Shaping a nanobody against a ribosomal-protein-alanine acetyltransferase

The site on this bacterial ribosomal-protein-alanine acetyltransferase poses a problem of mixed chemistry. Greasy and aromatic side chains lie among acidic, basic and neutral polar ones, so a binder has to cover the oily patches while accommodating the charges around them.

The target sequence is: MNYPIAALPQLETDRIILREISQDDALGMFNYAKRENVGPKAGWPPHEQIEQTSEIIKNMQESMLTETNIGVWAIVHKDDQKMIGTVGLHRLDQKKECVELGYVLSPDYCGQGLMKEACTTLIRWCFEDLQLYRLECGHFEFNTQSKRVIEKLGFRFEGISRKKVVLLDGSRCDLYNYSILKPEYNSKKLPW

The starting nanobody, of 116 residues, is: QVQLVESGGGLVQPGGRLRLSCAASGFFFSMAIMQWYRQSPGTERELVAAISFNGGSTDYGDSVKGRFTISRDNAKTTVYLEMNSLKPEDTATYYCSAEIMFIDYWGRGTQVTVSS

This is the structural model for those sequences.
Amino acid sequence: MNYPIAALPQLETDRIILREISQDDALGMFNYAKRENVGPKAGWPPHEQIEQTSEIIKNMQESMLTETNIGVWAIVHKDDQKMIGTVGLHRLDQKKECVELGYVLSPDYCGQGLMKEACTTLIRWCFEDLQLYRLECGHFEFNTQSKRVIEKLGFRFEGISRKKVVLLDGSRCDLYNYSILKPEYNSKKLPW
Amino acid sequence: QVQLVESGGGLVQPGGRLRLSCAASGFFFSMAIMQWYRQSPGTERELVAAISFNGGSTDYGDSVKGRFTISRDNAKTTVYLEMNSLKPEDTATYYCSAEIMFIDYWGRGTQVTVSS
Repeated sequence: MNYPIAALPQLETDRIILREISQDDALGMFNYAKRENVGPKAGWPPHEQIEQTSEIIKNMQESMLTETNIGVWAIVHKDDQKMIGTVGLHRLDQKKECVELGYVLSPDYCGQGLMKEACTTLIRWCFEDLQLYRLECGHFEFNTQSKRVIEKLGFRFEGISRKKVVLLDGSRCDLYNYSILKPEYNSKKLPW
Repeated sequence: QVQLVESGGGLVQPGGRLRLSCAASGFFFSMAIMQWYRQSPGTERELVAAISFNGGSTDYGDSVKGRFTISRDNAKTTVYLEMNSLKPEDTATYYCSAEIMFIDYWGRGTQVTVSS
């Protein structure tokens, strides 16, 4: 794989720009991260104050382009000129040429195909430019919205990690695991 | 900057006890899932224990369940691992880890050696 790299690329689609996250994104992120129906679906608590969001962005910036983490893009909606979510590449294993895709979108922008649009441009960069072999993604058993996104992106189901996740309320849930391999991408068998 | 500093490792006889500590700084500790991992030479890192950000839920690897206890003190920004009934197979480098919104942070590790 072509790593390390000097900077995260800016990527553009019809409706969105993916760019490196910055402190200017703190208000946009806080507006969705404070909501109770966002973070818990991905295992993190709602943000209680904007200073928590700013510190998390600082942590994201400090962790960018390391041996174990690639980084976080802000999703910017062109027409509304708003930061509306993130996509990120995490848990990098350079020897296995493997990384995990993570994402979140404001509930105000769900149901419009924007997450699929963001993820397809990032996946293309992963296999064409980064030269990744294996891209991983997953969702909690109850997160049917994320399941639909993962399936529309053409990820292959690999199995269930039984009761692996401990939720905020102390209950356990299954983790559903998926991947895309470089041969599947190169053969153009993905549904987009 | 995020820092995780482990301490409390050492040499102990089989059946012995140790307490590991991990001092954390550079992030909102109460927003992080804290974990202990271990690694022996020639193996992959394995999960030993995990604790939720408020301490309300814990999880353990099968080989240590019932013998090890994870806890946290959010006021001191410190996570602990109480290790009882230690066995030679527990010999490893033990790493503290924090997870914040998909990003994993690691300490440098502390050595635990269990031998007669």

All structures and outcomes here are computed, not measured, and may be mistaken. Numbering is sequential along each chain and follows no antibody scheme. Replacements are always in the nanobody, chiefly in its binding loops, CDR1 to CDR3, and the residues they contact belong to the target. Each design is made from, and compared with, the current lead, initially the starting nanobody.

Problem: In CDR3, Ile103 rests against the target's Met60 and Ser63, while Tyr105 hydrogen-bonds to Ser63 and the Asn59 backbone. What does Ile103Gln/Tyr105Arg do?

Solution: The modelled interface deteriorates sharply, and no reliable binding arrangement emerges. Losing a greasy contact and the tyrosine's bonds together may be too much, though neither replacement can be blamed alone.

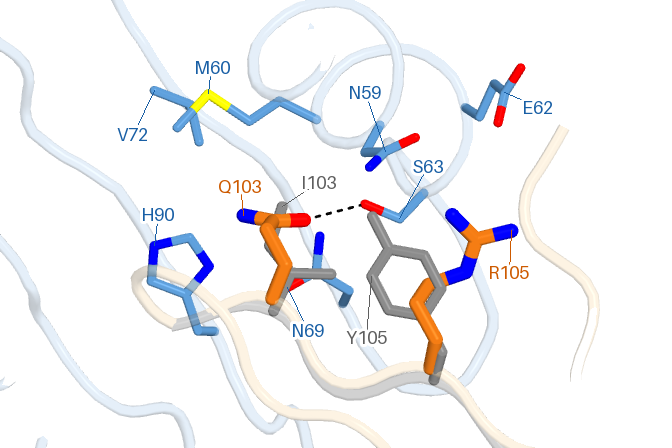
Ile103Gln/Tyr105Arg near Asn59, Met60 and Ser63, with old side chains gray, new ones orange and target residues blue. Throughout, dashed lines are the polar contacts of just the one model drawn; the description keeps to bonds found in a majority of the models.

Problem: Phe53 in CDR2 lies against the target's Pro45 and Leu168. How does Phe53Glu fare?

Solution: The modelled interface deteriorates. Glutamate reaches the same two residues, but these nonpolar partners probably offer its charge nothing in return for the water it sheds.

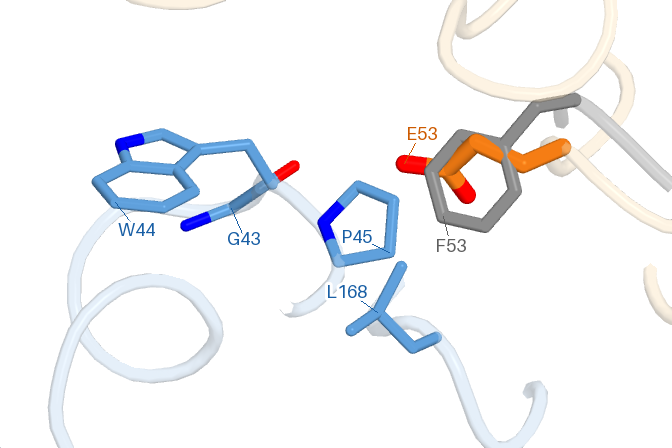
Phe53Glu beside the target's Pro45 and Leu168.

Problem: Ser52 in CDR2 has no steady partner, and Ile103 touches the target's Met60 and Ser63. What follows from Ser52Met/Ile103Met?

Solution: The modelled interface improves, and this design becomes the current lead. Met52 reaches Val166 and Leu168, while Met103 lies against Asn59 and Met60. Added hydrophobic contact is a plausible cause, but the two replacements are not separated.

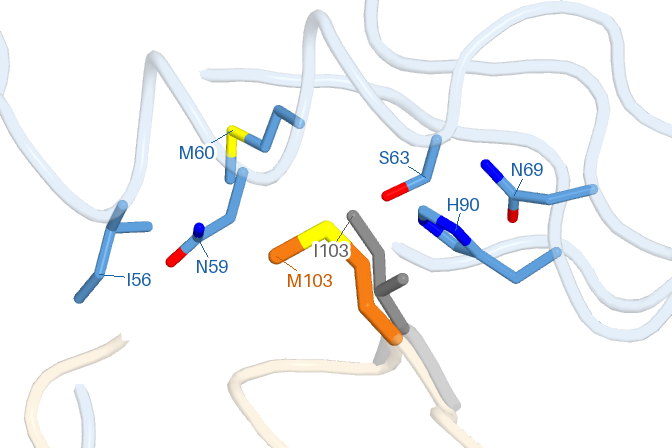
Ile103Met near the target's Asn59, Met60 and Ser63.

Problem: In the current lead, Phe53 meets the target's Trp44, Pro45 and Leu168. What is the effect of Phe53Pro?

Solution: Here the modelled interface deteriorates. Proline keeps only Leu168, and although the binder's Phe102 gains the target's Tyr103, Tyr105 loses its bond to Asn59. Since proline is nonpolar too, this position seems to need reach as well as greasiness.

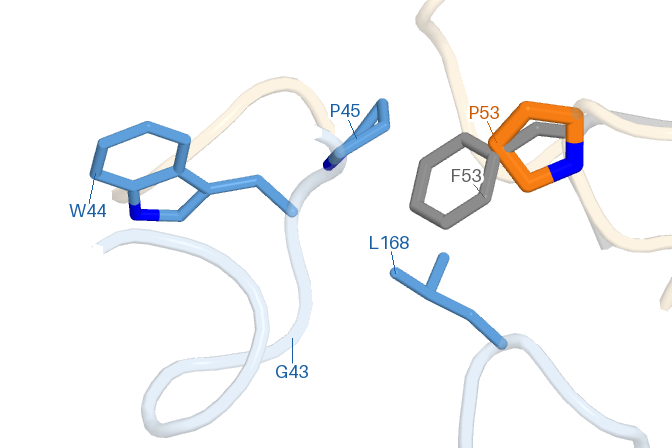
Phe53Pro with the target's Trp44, Pro45 and Leu168.

Problem: The binder's Phe29, in CDR1, makes no lasting contact with the target. What comes of Phe29Met?

Solution: The modelled interface improves, and Phe29Met joins the current lead. Methionine has no steady partner either, so contacts do not explain the gain. An effect on loop shape is conceivable.

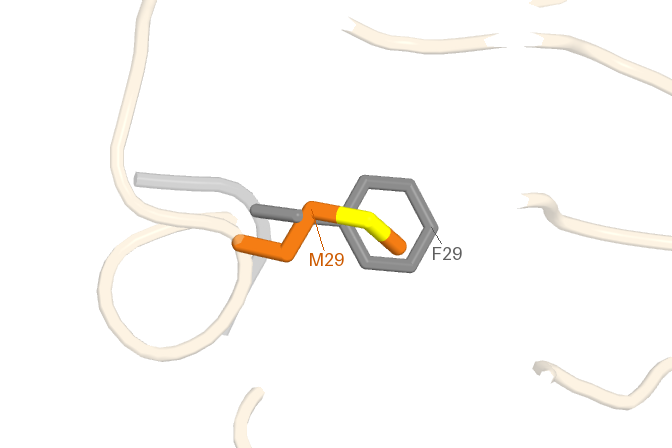
Phe29Met, with no target residue near enough to draw.

Problem: The binder's Asp59, in CDR2, touches Val166 and forms a salt bridge with Arg172, while Ile100 in CDR3 leans on Ile56. How does Asp59Phe/Ile100Asn compare?

Solution: The modelled interface deteriorates badly. Phe59 lies against Val166 and Arg172 without pairing charges, and Asn100 only grazes Trp44 and Ile56. The binder's Phe53 gains Gly43, but Met31, Met103 and Tyr105 each lose an interaction. Either replacement, or both, could be responsible.

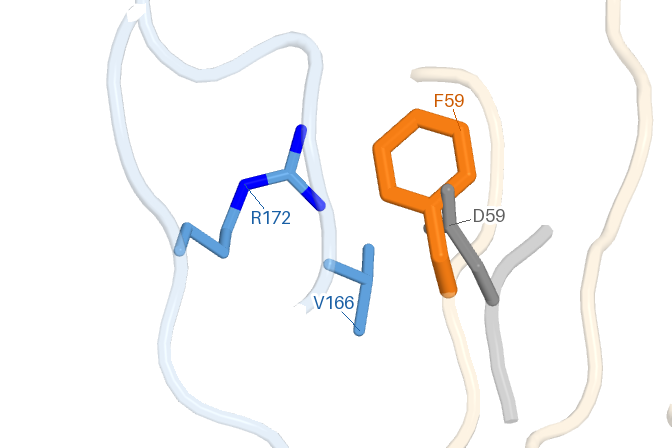
Asp59Phe beside the target's Val166 and Arg172.

Problem: Met31 in CDR1 nestles among the target's Pro45, His47, Gln52 and Ile56. What happens with Met31Tyr?

Solution: There is a large deterioration in the modelled interface. Tyrosine keeps all four partners and even adds hydrogen bonds to Gln52 and the Glu48 backbone, while the binder's Phe28 loses Glu51. The contacts hardly account for such a drop; perhaps the rigid ring strains a space that suits flexible methionine.

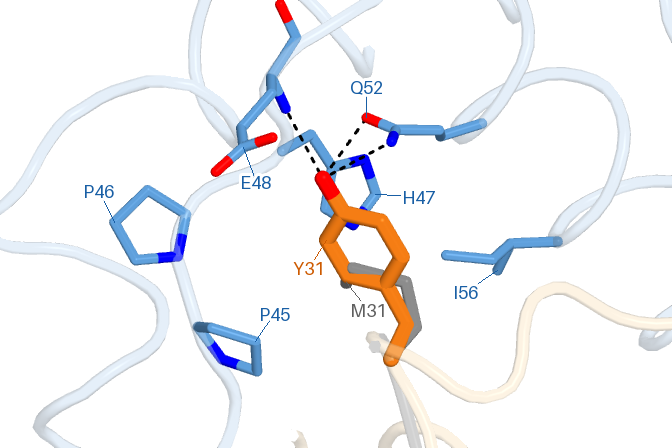
Met31Tyr among the target's Pro45, His47, Glu48, Gln52 and Ile56.

Problem: Met103 sits against the target's Asn59 and Met60. What does Met103Trp bring?

Solution: The modelled interface is essentially unchanged, and the current lead stays. Tryptophan instead meets Ser63, Asn69, Gly71 and Val72. Elsewhere, the binder's Glu44 pairs with Lys96 and Tyr105 settles against Asn59, but Met101 loses Met60. The gains and losses may cancel.

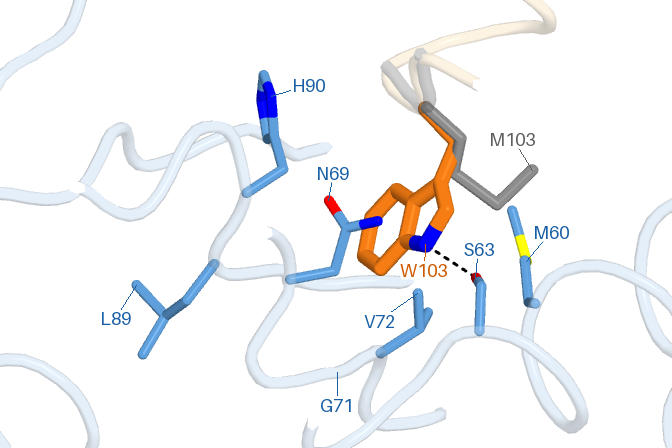
Met103Trp near the target's Ser63, Asn69, Gly71 and Val72.

Problem: Glu99 in CDR3 forms a salt bridge with the target's Arg91, and Tyr105 bonds to Asn59 and Ser63. Where does Glu99Arg/Tyr105Trp lead?

Solution: The modelled interface holds about level, so neither replacement is kept. Arg99 puts a like charge near Arg91, Trp105 rests on Asn59 without the old bonds, and the binder's Phe102 gains a backbone hydrogen bond to Arg91. That salt bridge appears dispensable, unless the new contacts mask its loss.

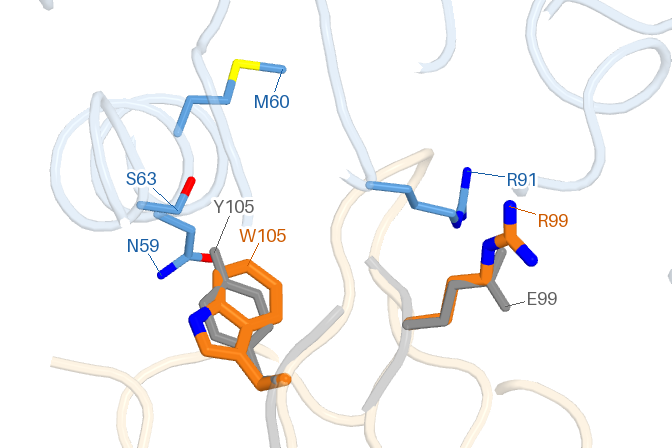
Glu99Arg/Tyr105Trp with the target's Asn59, Ser63 and Arg91.

Problem: Met52 now touches the target's Val166. How does Met52Leu perform?

Solution: Little changes in the modelled interface, and methionine stays. Leucine contacts both Val166 and Leu168, suggesting that either medium-sized hydrophobic side chain can serve this patch.

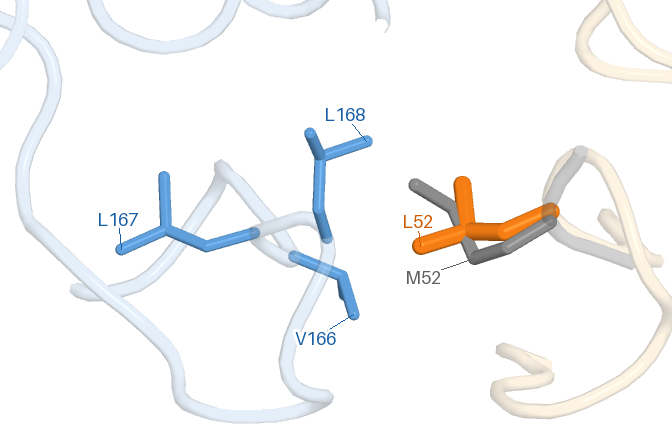
Met52Leu beside the target's Val166 and Leu168.

Problem: The binder's Phe102, in CDR3, lies on the target's His90 and Gly102, and Met103 on Asn59 and Met60. What results from Phe102Asn/Met103Asn?

Solution: The modelled interface stays much the same, as does the current lead. Asn102 hydrogen-bonds to the Ala42 backbone and, through its own backbone, to Arg91, while Asn103 bonds to His90. Met101 and Tyr105 also gain contacts, with the target's Met29 and Asn59 respectively. Well-placed polar bonds can apparently stand in for packing here.

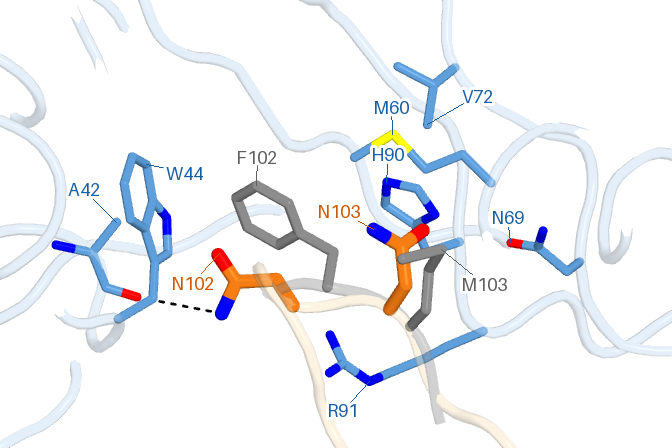
Phe102Asn/Met103Asn near the target's Ala42, His90 and Arg91.

Problem: In CDR1, Phe27 brushes the target's Glu55 and Asn59, and Ser30 hydrogen-bonds to Gln52. What does Phe27Tyr/Ser30Thr do?

Solution: The modelled interface deteriorates. Tyr27 remains just as peripheral, and Thr30 merely skims Pro45 and Gln52. The lost hydrogen bond is a likely suspect, although it is not tested alone.

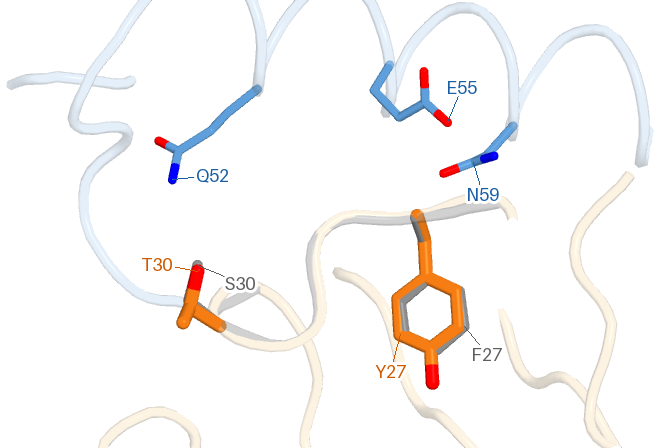
Phe27Tyr/Ser30Thr near the target's Gln52, Glu55 and Asn59.

Problem: The binder's Asp59 pairs with Arg172 and touches Val166, while Asp104 in CDR3 pairs with Arg91. How does Asp59Tyr/Asp104Glu turn out?

Solution: With this pair, the modelled interface deteriorates. Glu104 preserves its salt bridge and adds packing on Arg91, whereas Tyr59 only lies against Arg172. Both designs with an aromatic at 59 give up the charge pair and fall behind, which implicates that loss without proving it.

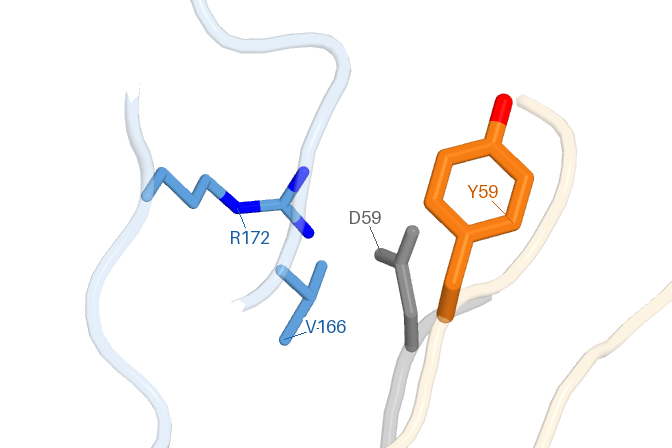
Asp59Tyr beside the target's Val166 and Arg172.

Problem: Met52 contacts the target's Val166, and Met103 its Asn59 and Met60. What is the effect of Met52Ser/Met103Ala?

Solution: The modelled interface deteriorates steeply. Neither small side chain holds a steady contact, and the binder's Met31 loses Ile56. Both are probably too short to reach their patches, though their shares of the loss are unknown.

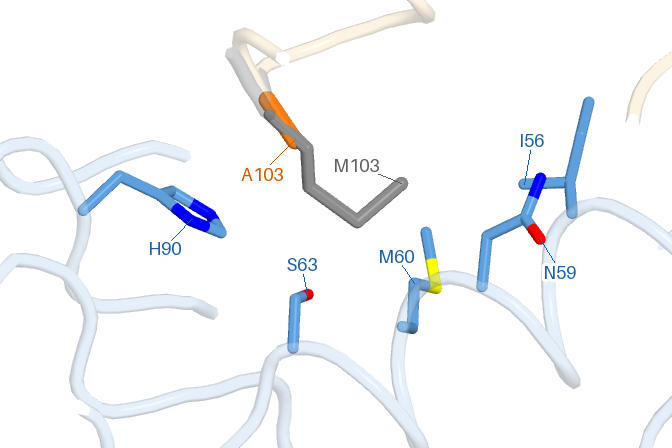
Met103Ala near the target's Asn59 and Met60.

Problem: Phe27 lightly touches the target's Glu55 and Asn59, while Phe28, also in CDR1, spans Glu51, Gln52 and Glu55. What comes of Phe27Val/Phe28Tyr?

Solution: The result is a deterioration of the modelled interface. Val27 has no regular partner, Tyr28 lacks the Glu51 contact, and Met31 loses Gln52. Together the replacements seem to loosen the fit of CDR1 along this helix.

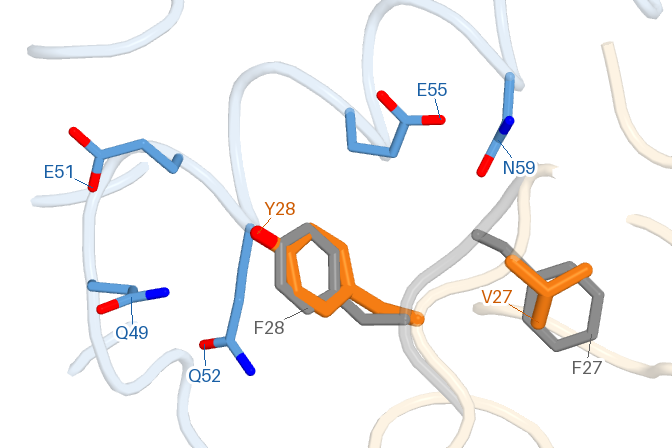
Phe27Val/Phe28Tyr along the target's Glu51, Gln52, Glu55 and Asn59.

Problem: Ser57 in CDR2 hydrogen-bonds to the backbone of the target's Gly170. How does Ser57Tyr fare?

Solution: The modelled interface is about as it was, so serine remains. Tyrosine covers Leu168, Asp169 and Gly170 and bonds to the Asp169 backbone. One bond replaces another, and the extra packing evidently adds little.

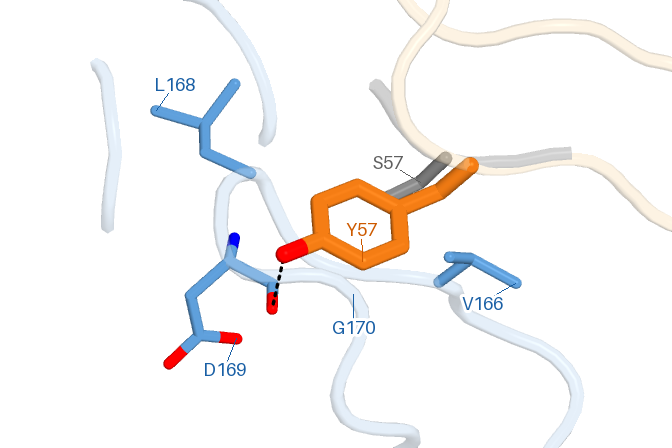
Ser57Tyr by the target's Leu168, Asp169 and Gly170.

Problem: Glu99 pairs with the target's Arg91, and Met103 meets Asn59 and Met60. What follows from Glu99Leu/Met103Ile?

Solution: The modelled interface improves, making this the current lead. Leu99 only grazes Arg91, and the restored Ile103 contacts Met60 and His90. The binder's Glu44 pairs with Lys96, Met101 gains His47, and Phe102 gains Ala42. CDR3 may sit better, with Asp104 still serving Arg91, but neither replacement can claim the gain alone.

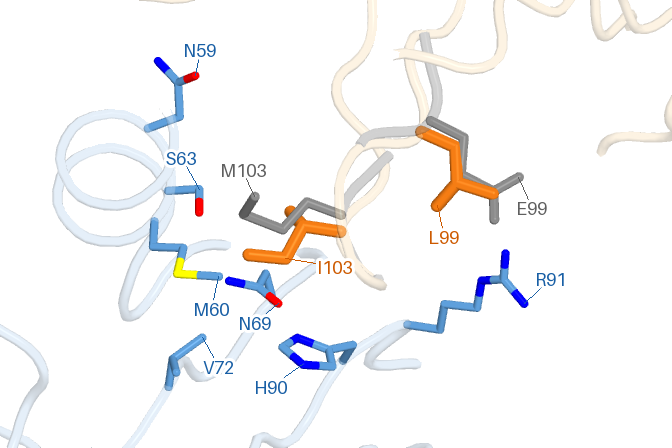
Glu99Leu/Met103Ile near the target's Met60, His90 and Arg91.

Problem: Met101 in CDR3 fits among the target's Trp44, His47, Ile56 and Met60. What happens with Met101Trp?

Solution: The modelled interface deteriorates greatly. Tryptophan trades His47 for the target's Met29 and Val104. The binder's Ile103 gains Ser63, but Ile100 loses Ile56, Tyr105 no longer rests on Asn59, and the salt bridge from Glu44 to Lys96 breaks. The bulky ring probably displaces its neighbours.

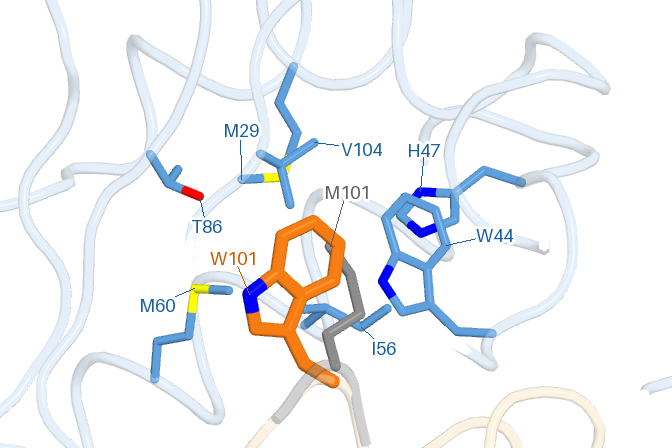
Met101Trp among the target's Met29, Trp44, Ile56, Met60 and Val104.

The best design overall carries Phe29Met/Ser52Met/Glu99Leu, with position 103 back at isoleucine. Its modelled interface is confidently predicted and far better than the starting one.

Its sequence is: QVQLVESGGGLVQPGGRLRLSCAASGFFMSMAIMQWYRQSPGTERELVAAIMFNGGSTDYGDSVKGRFTISRDNAKTTVYLEMNSLKPEDTATYYCSALIMFIDYWGRGTQVTVSS

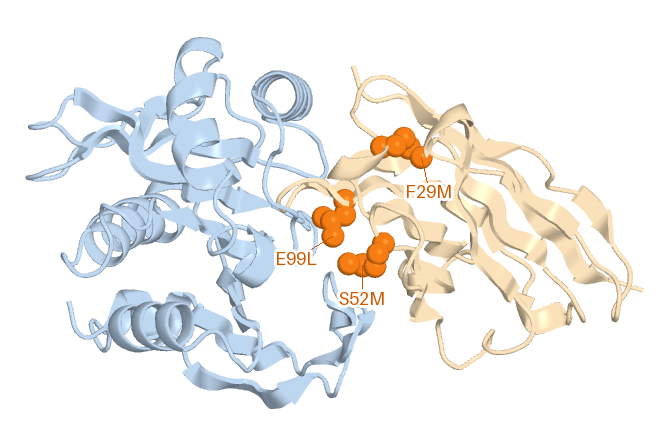
The final complex, with the target pale blue, the binder pale orange and side chains differing from the start as orange spheres.

What does this target want from a binder? The predictions favor flexible methionines at binder positions 31 and 101, on the surface around the target's His47 and Ile56. They favor phenylalanine at 53 against Pro45 and Leu168, and methionine or leucine at 52 against Val166. Evidence from paired replacements also supports keeping the binder's Phe28 and Ser30 by the Gln52 helix, Ile100 on Ile56, and Asp59 opposite Arg172.

In the best model, the binder's Asp104 pairs with Arg91 and Tyr105 bonds to Asn59, while Met29 and Leu99 are favored despite little or no direct contact. Binder positions 102 and 103 carry phenylalanine and isoleucine but seem adaptable, provided the side chains find packing or hydrogen bonds.

The predictions disfavor tyrosine at 31, tryptophan at 101, glutamate or proline at 53, shrinking 52 and 103 together, and combining Gln103 with Arg105. Extra contacts alone do not assure a better modelled interface, especially when neighbouring residues lose theirs.